# Editing a nanobody against a fungal chromo domain protein

The site posed a mixed chemical problem: a binder had to cover aromatic side chains while accommodating the many acidic residues around them, whose charges are costly to strip of water. The target was a chromo (chromatin organization modifier) domain-containing protein from Hirsutella rhossiliensis, and the binder was a 125-residue nanobody. All structures and changes in binding were computed rather than measured.

Target sequence: MQGEKLWAIEAILDSKRTKQKGFQYHILWRGFDLEQATWEPLQNVVNAHIAIRDFEKHSKNKPRPTKQEVQNARLQAQQDVEESEAME

Starting nanobody: QVQLVESGGGLVQTGGSLRLSCAASGRISSTFLFGWFRQAPGKEREFVSSIRWSDGTTFYANSVKGRFTISRDNAKNTVYLQMNSLKAEDTAVYYCAASKYVPSPGLSVETVDYWGQGTQVTVSS

Computed backbone of the complex, before any changes:
């Protein structure tokens, strides 16, 4: 299972929504310093349920994804996987 | 299929610089993550740096951050690793690597779909 070999999320540090890129989380990766935290599109982290729950618990004034945004992110993640497999 | 060919390795003195290139051929898409690993004698292959093809997001192992810079040229399907302030501990075979899809900024050995054959970098005093 490829998911077990991915970089682990240490914490979600922030969230934002912009016109250009939509909803994003700022992600701290386990084993890496804060300067390497990245802004990730929702489809890359939509399944990080524990990290999302912890962030929402401690970040009351930050944007949260809507149900539609989560659904769209899951569909995009599925499409990305299917596109990569079709290249084989 | 994708093939990766590294070049630019060699002998360099401590404190020096070297630029590695990795030319990719075959079908590349925006879902790809490219990167570099290295392997010193008697050690396991370790992650060095990565670049996401879709948006150019870069990621670095802690040991090289601030000294190495990964970049790309989309028109040439080529990835570069600029290595500055080289140290003896940077001596290794450097491998270009690619994964068709990884929803993270970095690579692990288990997620790599394509490997290059490697190019030797030797740092001497």
């Amino acid at each position: 299972m490829q998911g077990e070999k991915l970089w682990a999320i240490e914490a979600i540090l922030d969230s934002k929504r912009t016109k250009q890129k939509g909803f994003q989380y700022h992600i701290l990766w386990r084993g890496f310093d804060l300067e390497q935290a990245t802004w990730e599109p929702l489809q890359n982290v939509v399944n990080a349920h524990i990290a999302i729950r912890d962030f929402e618990k401690h970040s009351k004034n930050k944007p949260r994804p809507t149900k539609q945004e989560v659904q769209n992110a899951r569909l995009q993640a599925q499409q990305d996987v299917e596109e990569s497999e079709a290249m084989e | 299929q994708v093939q990766l060919v590294e070049s630019g390795g060699g002998l360099v003195q401590t404190g020096g610089s070297l630029r590695l290139s990795c030319a990719a051929s075959g079908r590349i898409s925006s879902t790809f993550l490219f990167g570099w690993f290295r392997q010193a004698p008697g050690k396991e292959r370790e992650f060095v740096s990565s670049i996401r093809w879709s948006d150019g997001t870069t990621f670095y192992a802690n040991s090289v951050k601030g000294r190495f810079t990964i970049s790309r040229d989309n028109a040439k399907n080529t990835v570069y690793l600029q290595m500055n302030s080289l140290k003896a501990e940077d001596t290794a075979v450097y491998y270009c690597a690619a994964s068709k899809y990884v929803p993270s900024p970095g690579l692990s050995v288990e997620t790599v779909d394509y490997w290059g054959q490697g190019t030797q970098v030797t740092v001497s005093s």

Residues were numbered sequentially along each chain, not by an antibody scheme. In the starting model, the binder's CDR1 loop lay against target D80 and M87. In CDR2, binder F59 rested on target W29, F32 and Q36, and binder R52 paired with target E40. CDR3 reached both the target tryptophans, W7 and W29, and the helix carrying target D80 and V81. Each mutant was made from the best design so far, called the parent, and compared with it.

## 1. E to D at position 110

After the edit of E to D at position 110, the binder was predicted to bind as before. This CDR3 glutamate had rested against target K5, whereas the shorter aspartate found no steady partner. Binder T111 also lost target K5, and binder P103 lost target L6, so these contacts seemed to contribute little. The starting design remained the parent.

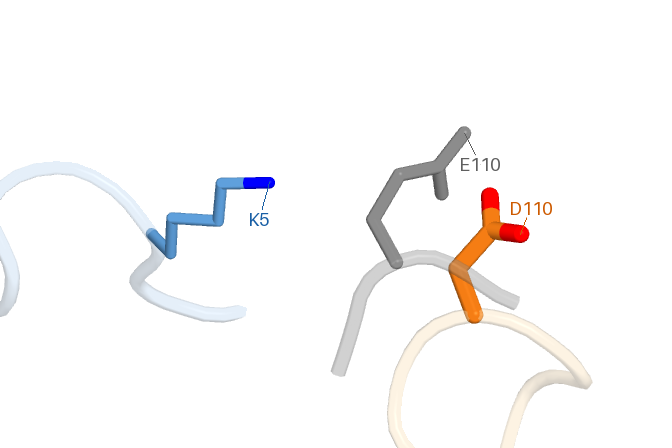
E to D at position 110 near target K5, with the old side chain in gray, the new one in orange and the target in blue. These views use one predicted model apiece and draw its polar contacts as dashes; the text follows the consensus of the predictions, so the two can differ.

## 2. Y to R at position 101

The binder was modified by Y to R at position 101, and its predicted affinity held steady. In CDR3, the tyrosine had lain against target D80 and V81, and arginine kept only V81. Despite its positive charge, it formed no salt bridge with the nearby aspartate. The edit was not kept.

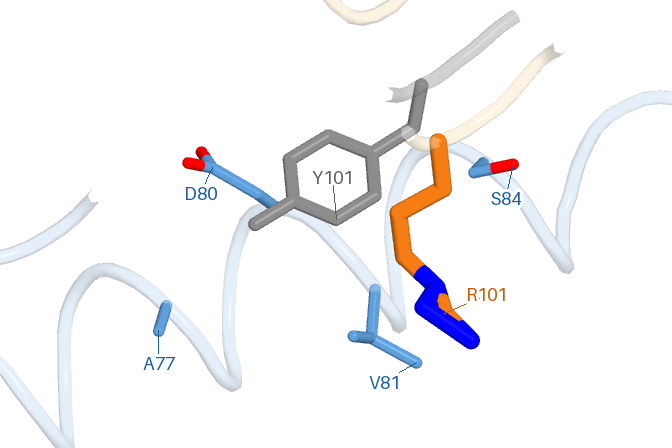
Y to R at position 101, with target A77, D80, V81 and S84.

## 3. Y to V at position 101

What Y to V at position 101 did was leave predicted binding as it was. The small, branched valine touched target S84 in place of D80 and V81. The aromatic ring therefore appeared dispensable beside this helix, and the parent stayed the same.

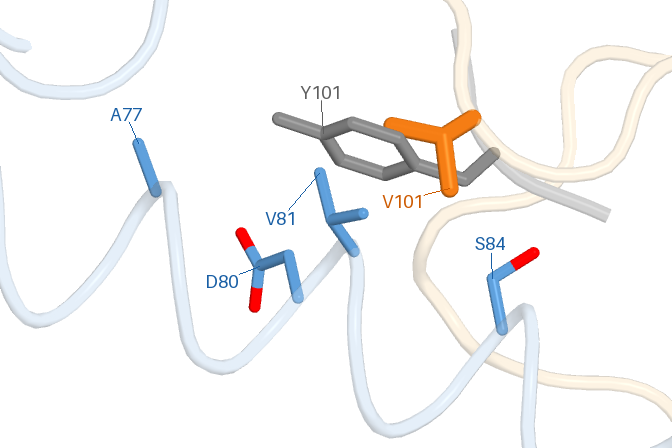
Y to V at position 101, with target A77, D80, V81 and S84.

## 4. F to N at position 59 and P to I at position 105

Carrying F to N at position 59 and P to I at position 105, the binder was predicted to bind far worse than the parent. Binder F59 had covered target W29, F32 and Q36, while P105 in CDR3 had met the same tryptophan. The mutant could not be placed reliably, so its contacts were unknown. Removing two rings from an aromatic patch plausibly undermined it, but neither edit could be blamed alone. Both were dropped.

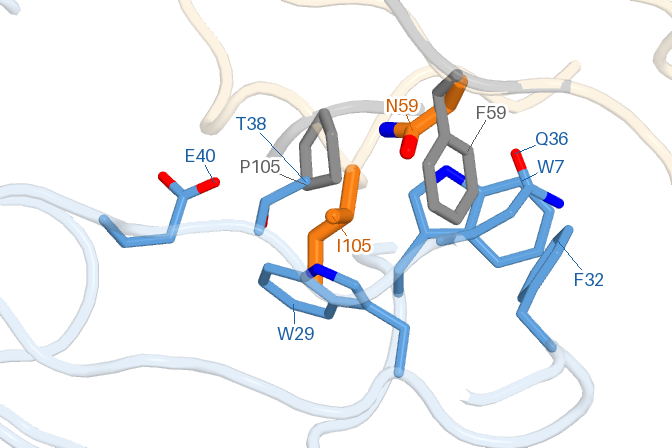
F to N at position 59 and P to I at position 105, laid onto the parent's pose, with target W7, W29, F32 and Q36.

## 5. F to Y at position 32 and P to D at position 105

The mutant with F to Y at position 32 and P to D at position 105 was expected to show far weaker binding than the parent. Binder F32 in CDR1 had touched target M87, and binder P105 had touched target W29. Again, no trustworthy pose emerged. A carboxylate would probably be poorly suited to a tryptophan face near target E40, although the tyrosine's effect could not be separated out. Neither edit was kept.

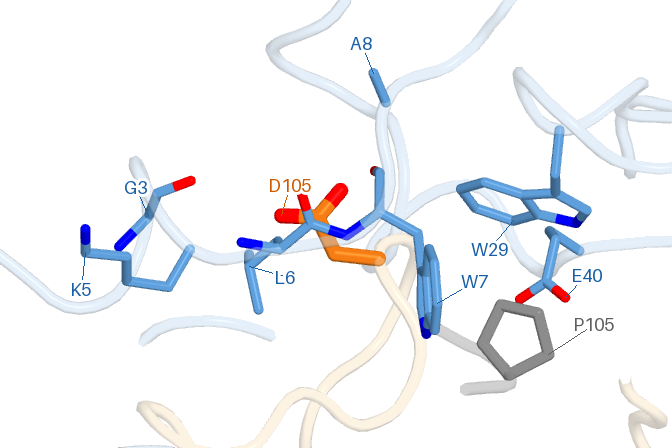
P to D at position 105, laid onto the parent's pose, with target W7, W29 and E40 among the residues drawn.

## 6. P to K at position 103 and S to N at position 108

After the edits of P to K at position 103 and S to N at position 108, both in CDR3, the binder was predicted to bind tighter. The proline had sat against target L6 and N44. Lysine lay along target W7 and N44, hydrogen-bonded to N44 and formed a salt bridge with target D80. Binder S108 had only grazed target K5, and asparagine made no lasting contact.

The contacts pointed to lysine, whose long hydrocarbon stem can pack while its charged tip reaches an acid, but this pair did not isolate it. The mutant became the parent, with both edits carried forward.

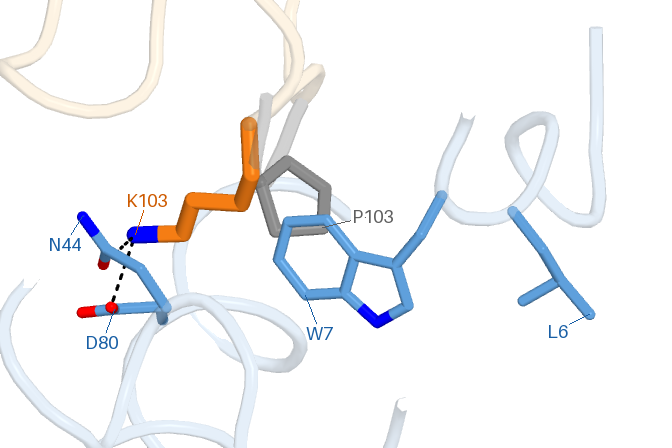
P to K at position 103, with target L6, W7, N44 and D80.

## 7. Y to N at position 101 and K to P at position 103

The binder was modified by Y to N at position 101 and K to P at position 103, and its computed affinity stayed level. Asparagine kept the tyrosine's contacts with target D80 and V81 but not S84. Proline still touched target N44, yet gave up the hydrogen bond, the salt bridge and target W7. Either those interactions mattered little or the two edits offset each other. Mutant 6 remained the parent.

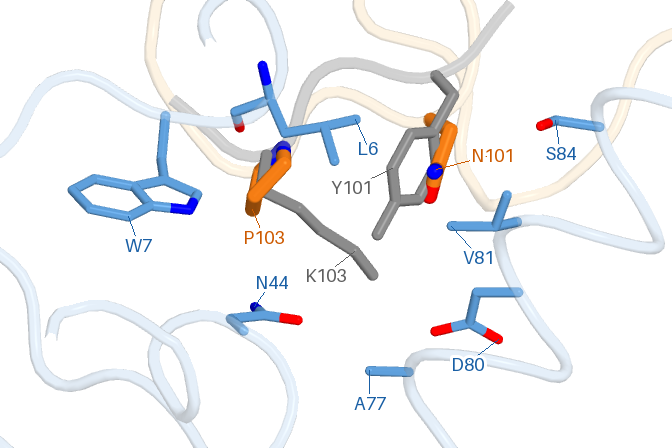
Y to N at position 101 and K to P at position 103, with target W7, N44, D80, V81 and S84.

## 8. P to I at position 105 and G to Y at position 106

The joint effect of P to I at position 105 and G to Y at position 106 was to reduce predicted binding. Isoleucine kept target W29 but traded target F32 for T38. Tyrosine pressed against target A8 and F32, where glycine had only brushed the latter. Binder F59 moved from target T38 to W29 and Q36, and binder K103 lost its packing against target N44.

Proline restricts a backbone and glycine permits unusual turns, so replacing both may have cost more in loop shape than the added bulk returned. The edits were discarded.

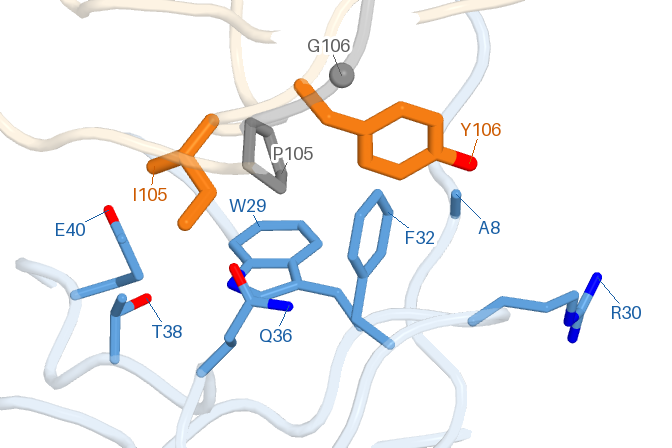
P to I at position 105 and G to Y at position 106, with target A8, W29, F32 and T38.

## 9. R to W at position 27 and F to I at position 32

The mutant with R to W at position 27 and F to I at position 32 was expected to bind on par with the parent. Both CDR1 positions touched target M87 before and after, suggesting that this flexible methionine accepted different nonpolar shapes. New contacts from binder S29 to target E83 and from binder K100 to target M87 brought no evident net benefit. The parent was retained.

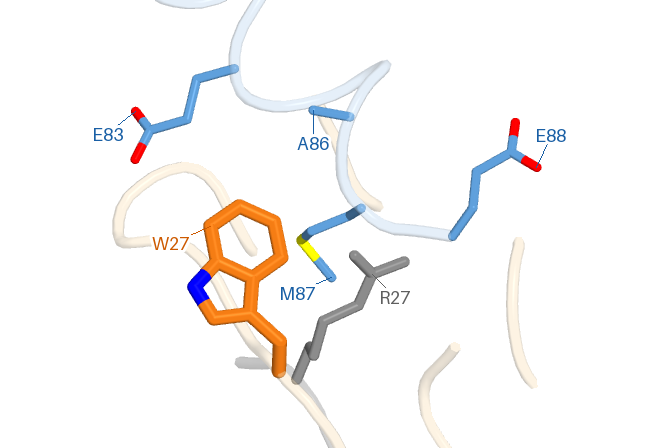
R to W at position 27, with target E83, A86, M87 and E88.

## 10. Y to N at position 101

After the edit of Y to N at position 101 alone, the binder was expected to bind tighter. Asparagine stayed against target D80 and V81 and lost S84, so the contacts did not explain the gain. A compact, neutral, polar side chain may have suited this acidic helix better than tyrosine, arginine or valine, though the last two were tried in an earlier parent. The result also supported the idea that the edits in mutant 7 had offset each other. This mutant became the parent.

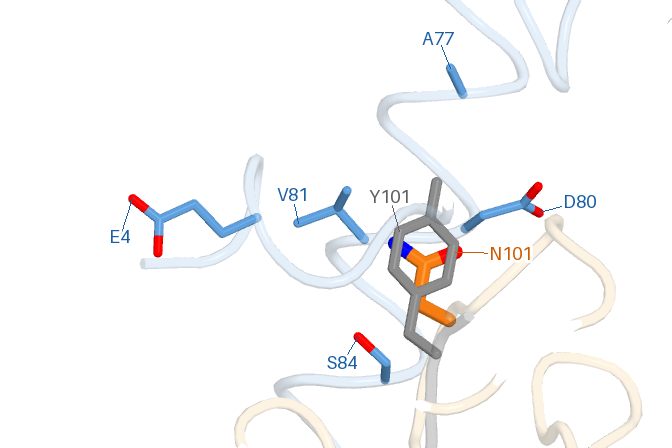
Y to N at position 101, with target E4, A77, D80, V81 and S84.

## 11. P to M at position 105

The binder was modified by P to M at position 105, and its predicted affinity fell sharply. Proline had contacted both target W29 and F32, while methionine held only W29. Binder F59 gained target W29 and Q36, which did not make up the loss.

This single edit showed that hydrophobicity was not enough here. The compact proline ring probably both fitted the aromatic pair and braced the loop, consistent with the poorer predictions for the mutants containing isoleucine or aspartate there. Proline stayed.

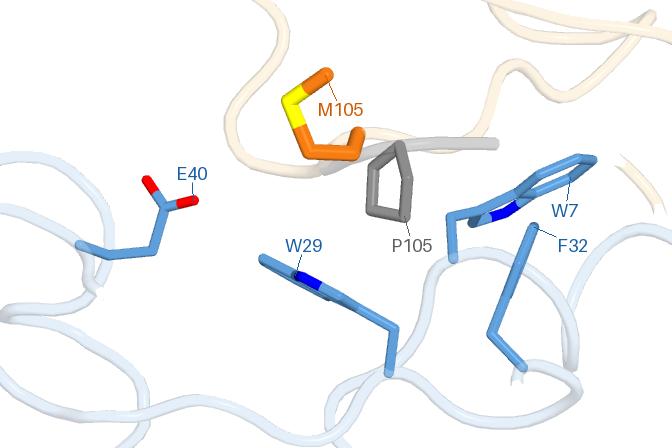
P to M at position 105, with target W7, W29, F32 and E40.

## 12. R to I at position 27

The edit of R to I at position 27 left modelled binding essentially as it was. In this parent, arginine only skimmed target A86 and M87, and isoleucine made no steady contact. Binder K100 also lost target S84. Together with mutant 9, this suggested a tolerant position at the rim of the interface. The edit was not carried forward.

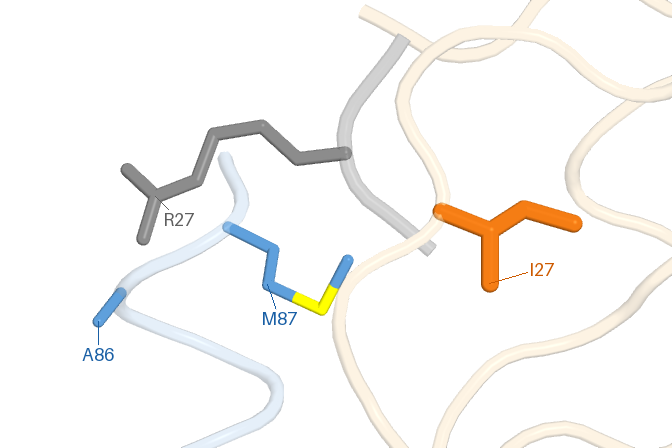
R to I at position 27, with target A86 and M87.

## 13. F to R at position 32

Carrying F to R at position 32, the binder was predicted to bind far worse than the parent. Phenylalanine had leaned on target M87, whereas arginine scarcely reached target E83 and S84. The pose shifted: binder T31 lost target D80, and binder N101 lost target D80 and V81. Instead, binder S30 met target M87, and binder F47 and F59 met target W7.

Since isoleucine had been tolerated in mutant 9, a nonpolar residue here seemed to help seat the binder along the helix. The edit was rejected.

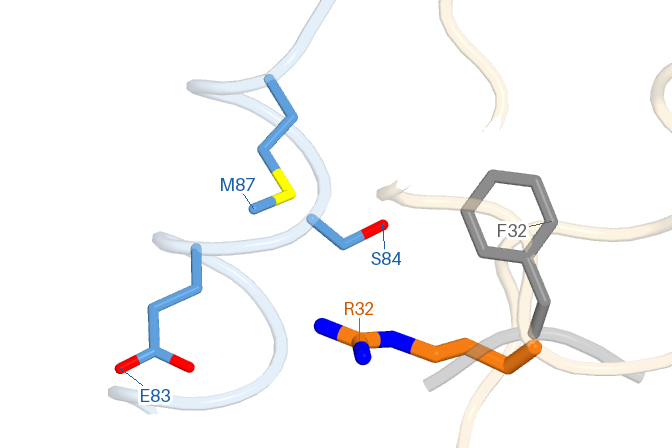
F to R at binder position 32, with target E83, S84 and M87.

## 14. F to M at position 59 and N to D at position 101

The mutant with F to M at position 59 and N to D at position 101 was expected to show weaker binding than the parent. Binder F59 had touched target F32 and T38, and methionine touched target W29, F32 and Q36. Aspartate left target D80 and V81 and hydrogen-bonded to target S84. Binder T31, F32 and K100 lost their packing against target D80, M87 and S84, respectively.

Repulsion between the new aspartate and target D80 could explain this loosening along the helix, but the methionine might also have contributed. Neither edit was kept.

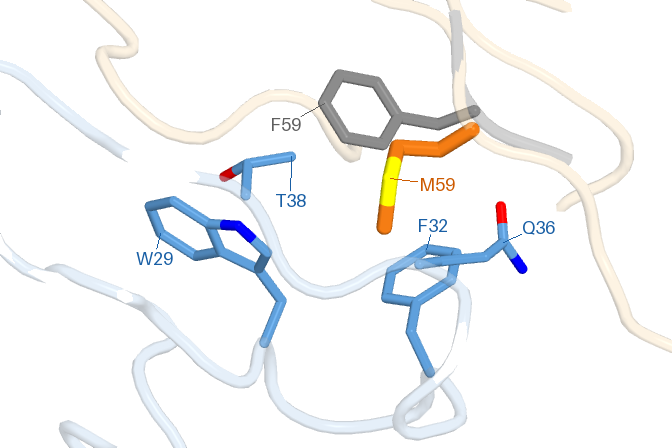
F to M at position 59, with target W29, F32, Q36 and T38.

## 15. S to M at position 29 and S to F at position 104

After the edits of S to M at position 29 and S to F at position 104, the binder was predicted to bind more loosely. In CDR1, methionine touched target M87 just as serine had. In CDR3, phenylalanine kept target W7 and W29 and added K5, while binder K100 lost target S84. The contacts offered no clear cause, though crowding beside the tryptophans was possible. Both serines stayed.

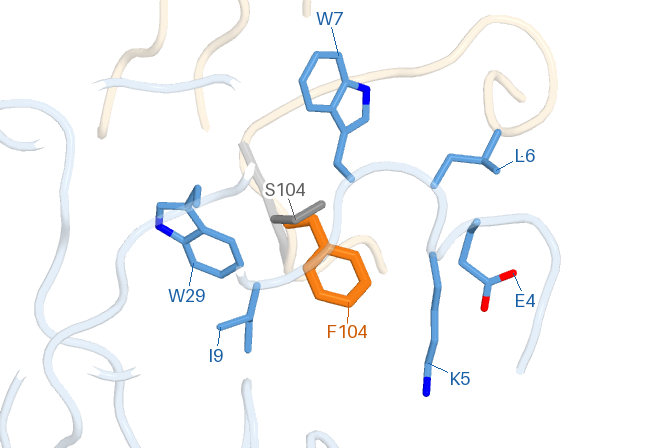
S to F at position 104, with target K5, W7 and W29 among the residues drawn.

## 16. L to G at position 107

The binder was modified by L to G at position 107, and its predicted affinity rose. Neither residue at this CDR3 position made steady contact with the target. Elsewhere, binder S29 gained target E83, binder F59 exchanged target F32 for W29, and binder N101 lost target V81. The effect was presumably indirect, perhaps because glycine let the loop turn with less strain. This mutant became the parent.

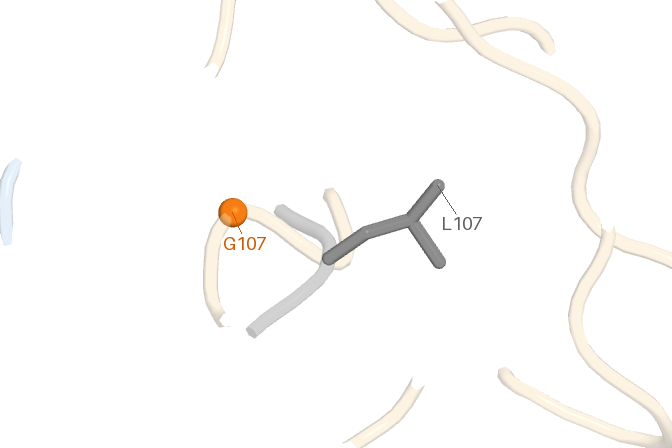
L to G at position 107, with no target residue close enough to be drawn.

## 17. K to P at position 103

What K to P at position 103 did was reduce predicted binding. Lysine had touched target N44 and paired with target D80. Proline lay against target W7 and N44 but could not form the salt bridge. Binder F59 and N101 regained target F32 and V81, respectively, without compensating. This reversal isolated the lysine's contribution and suggested that its charge pairing mattered. Lysine was retained.

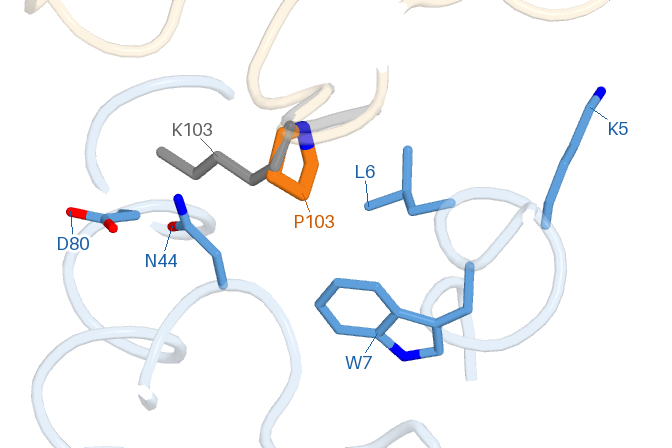
K to P at position 103, with target K5, L6, W7, N44 and D80.

## 18. S to P at position 104

Carrying S to P at position 104, the binder was computed to bind worse than the parent. Proline kept the serine's contact with target W29 and added target A8, so lost packing was not the explanation. Proline lacks both the hydroxyl and the backbone NH, and next to binder P105 it may have overconstrained the loop. The edit was dropped.

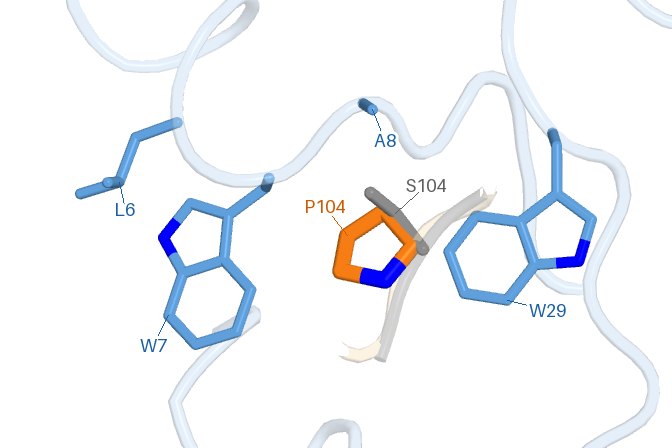
S to P at position 104, with target L6, W7, A8 and W29.

## The resulting design

Mutant 16 was the best overall, with a confidently modelled interface and predicted binding far better than that of the start. It carried Y to N at position 101, P to K at position 103, L to G at position 107 and S to N at position 108, the last of which was never tested alone.

Final sequence: QVQLVESGGGLVQTGGSLRLSCAASGRISSTFLFGWFRQAPGKEREFVSSIRWSDGTTFYANSVKGRFTISRDNAKNTVYLQMNSLKAEDTAVYYCAASKNVKSPGGNVETVDYWGQGTQVTVSS

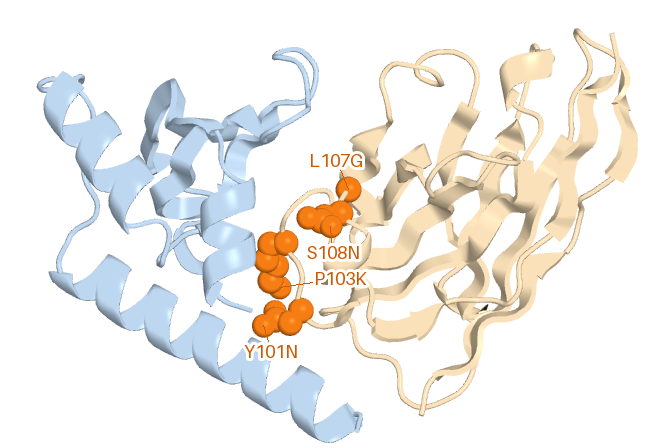
The whole final complex, with the target in pale blue, the binder in pale orange and the side chains that differ from the start as orange spheres.

## What this target wanted from a binder

The predictions favored a compact CDR3 surface on the aromatic patch, with binder P105 against target W29 and F32 and a small serine at position 104. Binder F47 and F59 completed that patch, although neither was tested alone. Beside target D80, the predictions favored a neutral asparagine at binder position 101 and a salt-bridging lysine at 103, supported by glycine at 107. They also favored a nonpolar residue at binder position 32, even though it made no steady contact in the final model.

Around this core, binder R52 paired with target E40, binder K65 with target D33 and E35, and binder K100 with target E88, but no edit probed these pairs. Binder positions 27 and 110 tolerated the changes tried.

The predictions argued against replacing binder P105, placing proline at 103 or 104, or placing arginine at 32. Less certainly, because they came in paired edits, they disfavored aspartate at 101 and bulky aromatic residues at 104 or 106. Overall, they favored well-placed charge and a close-fitting loop over simply touching more of the target.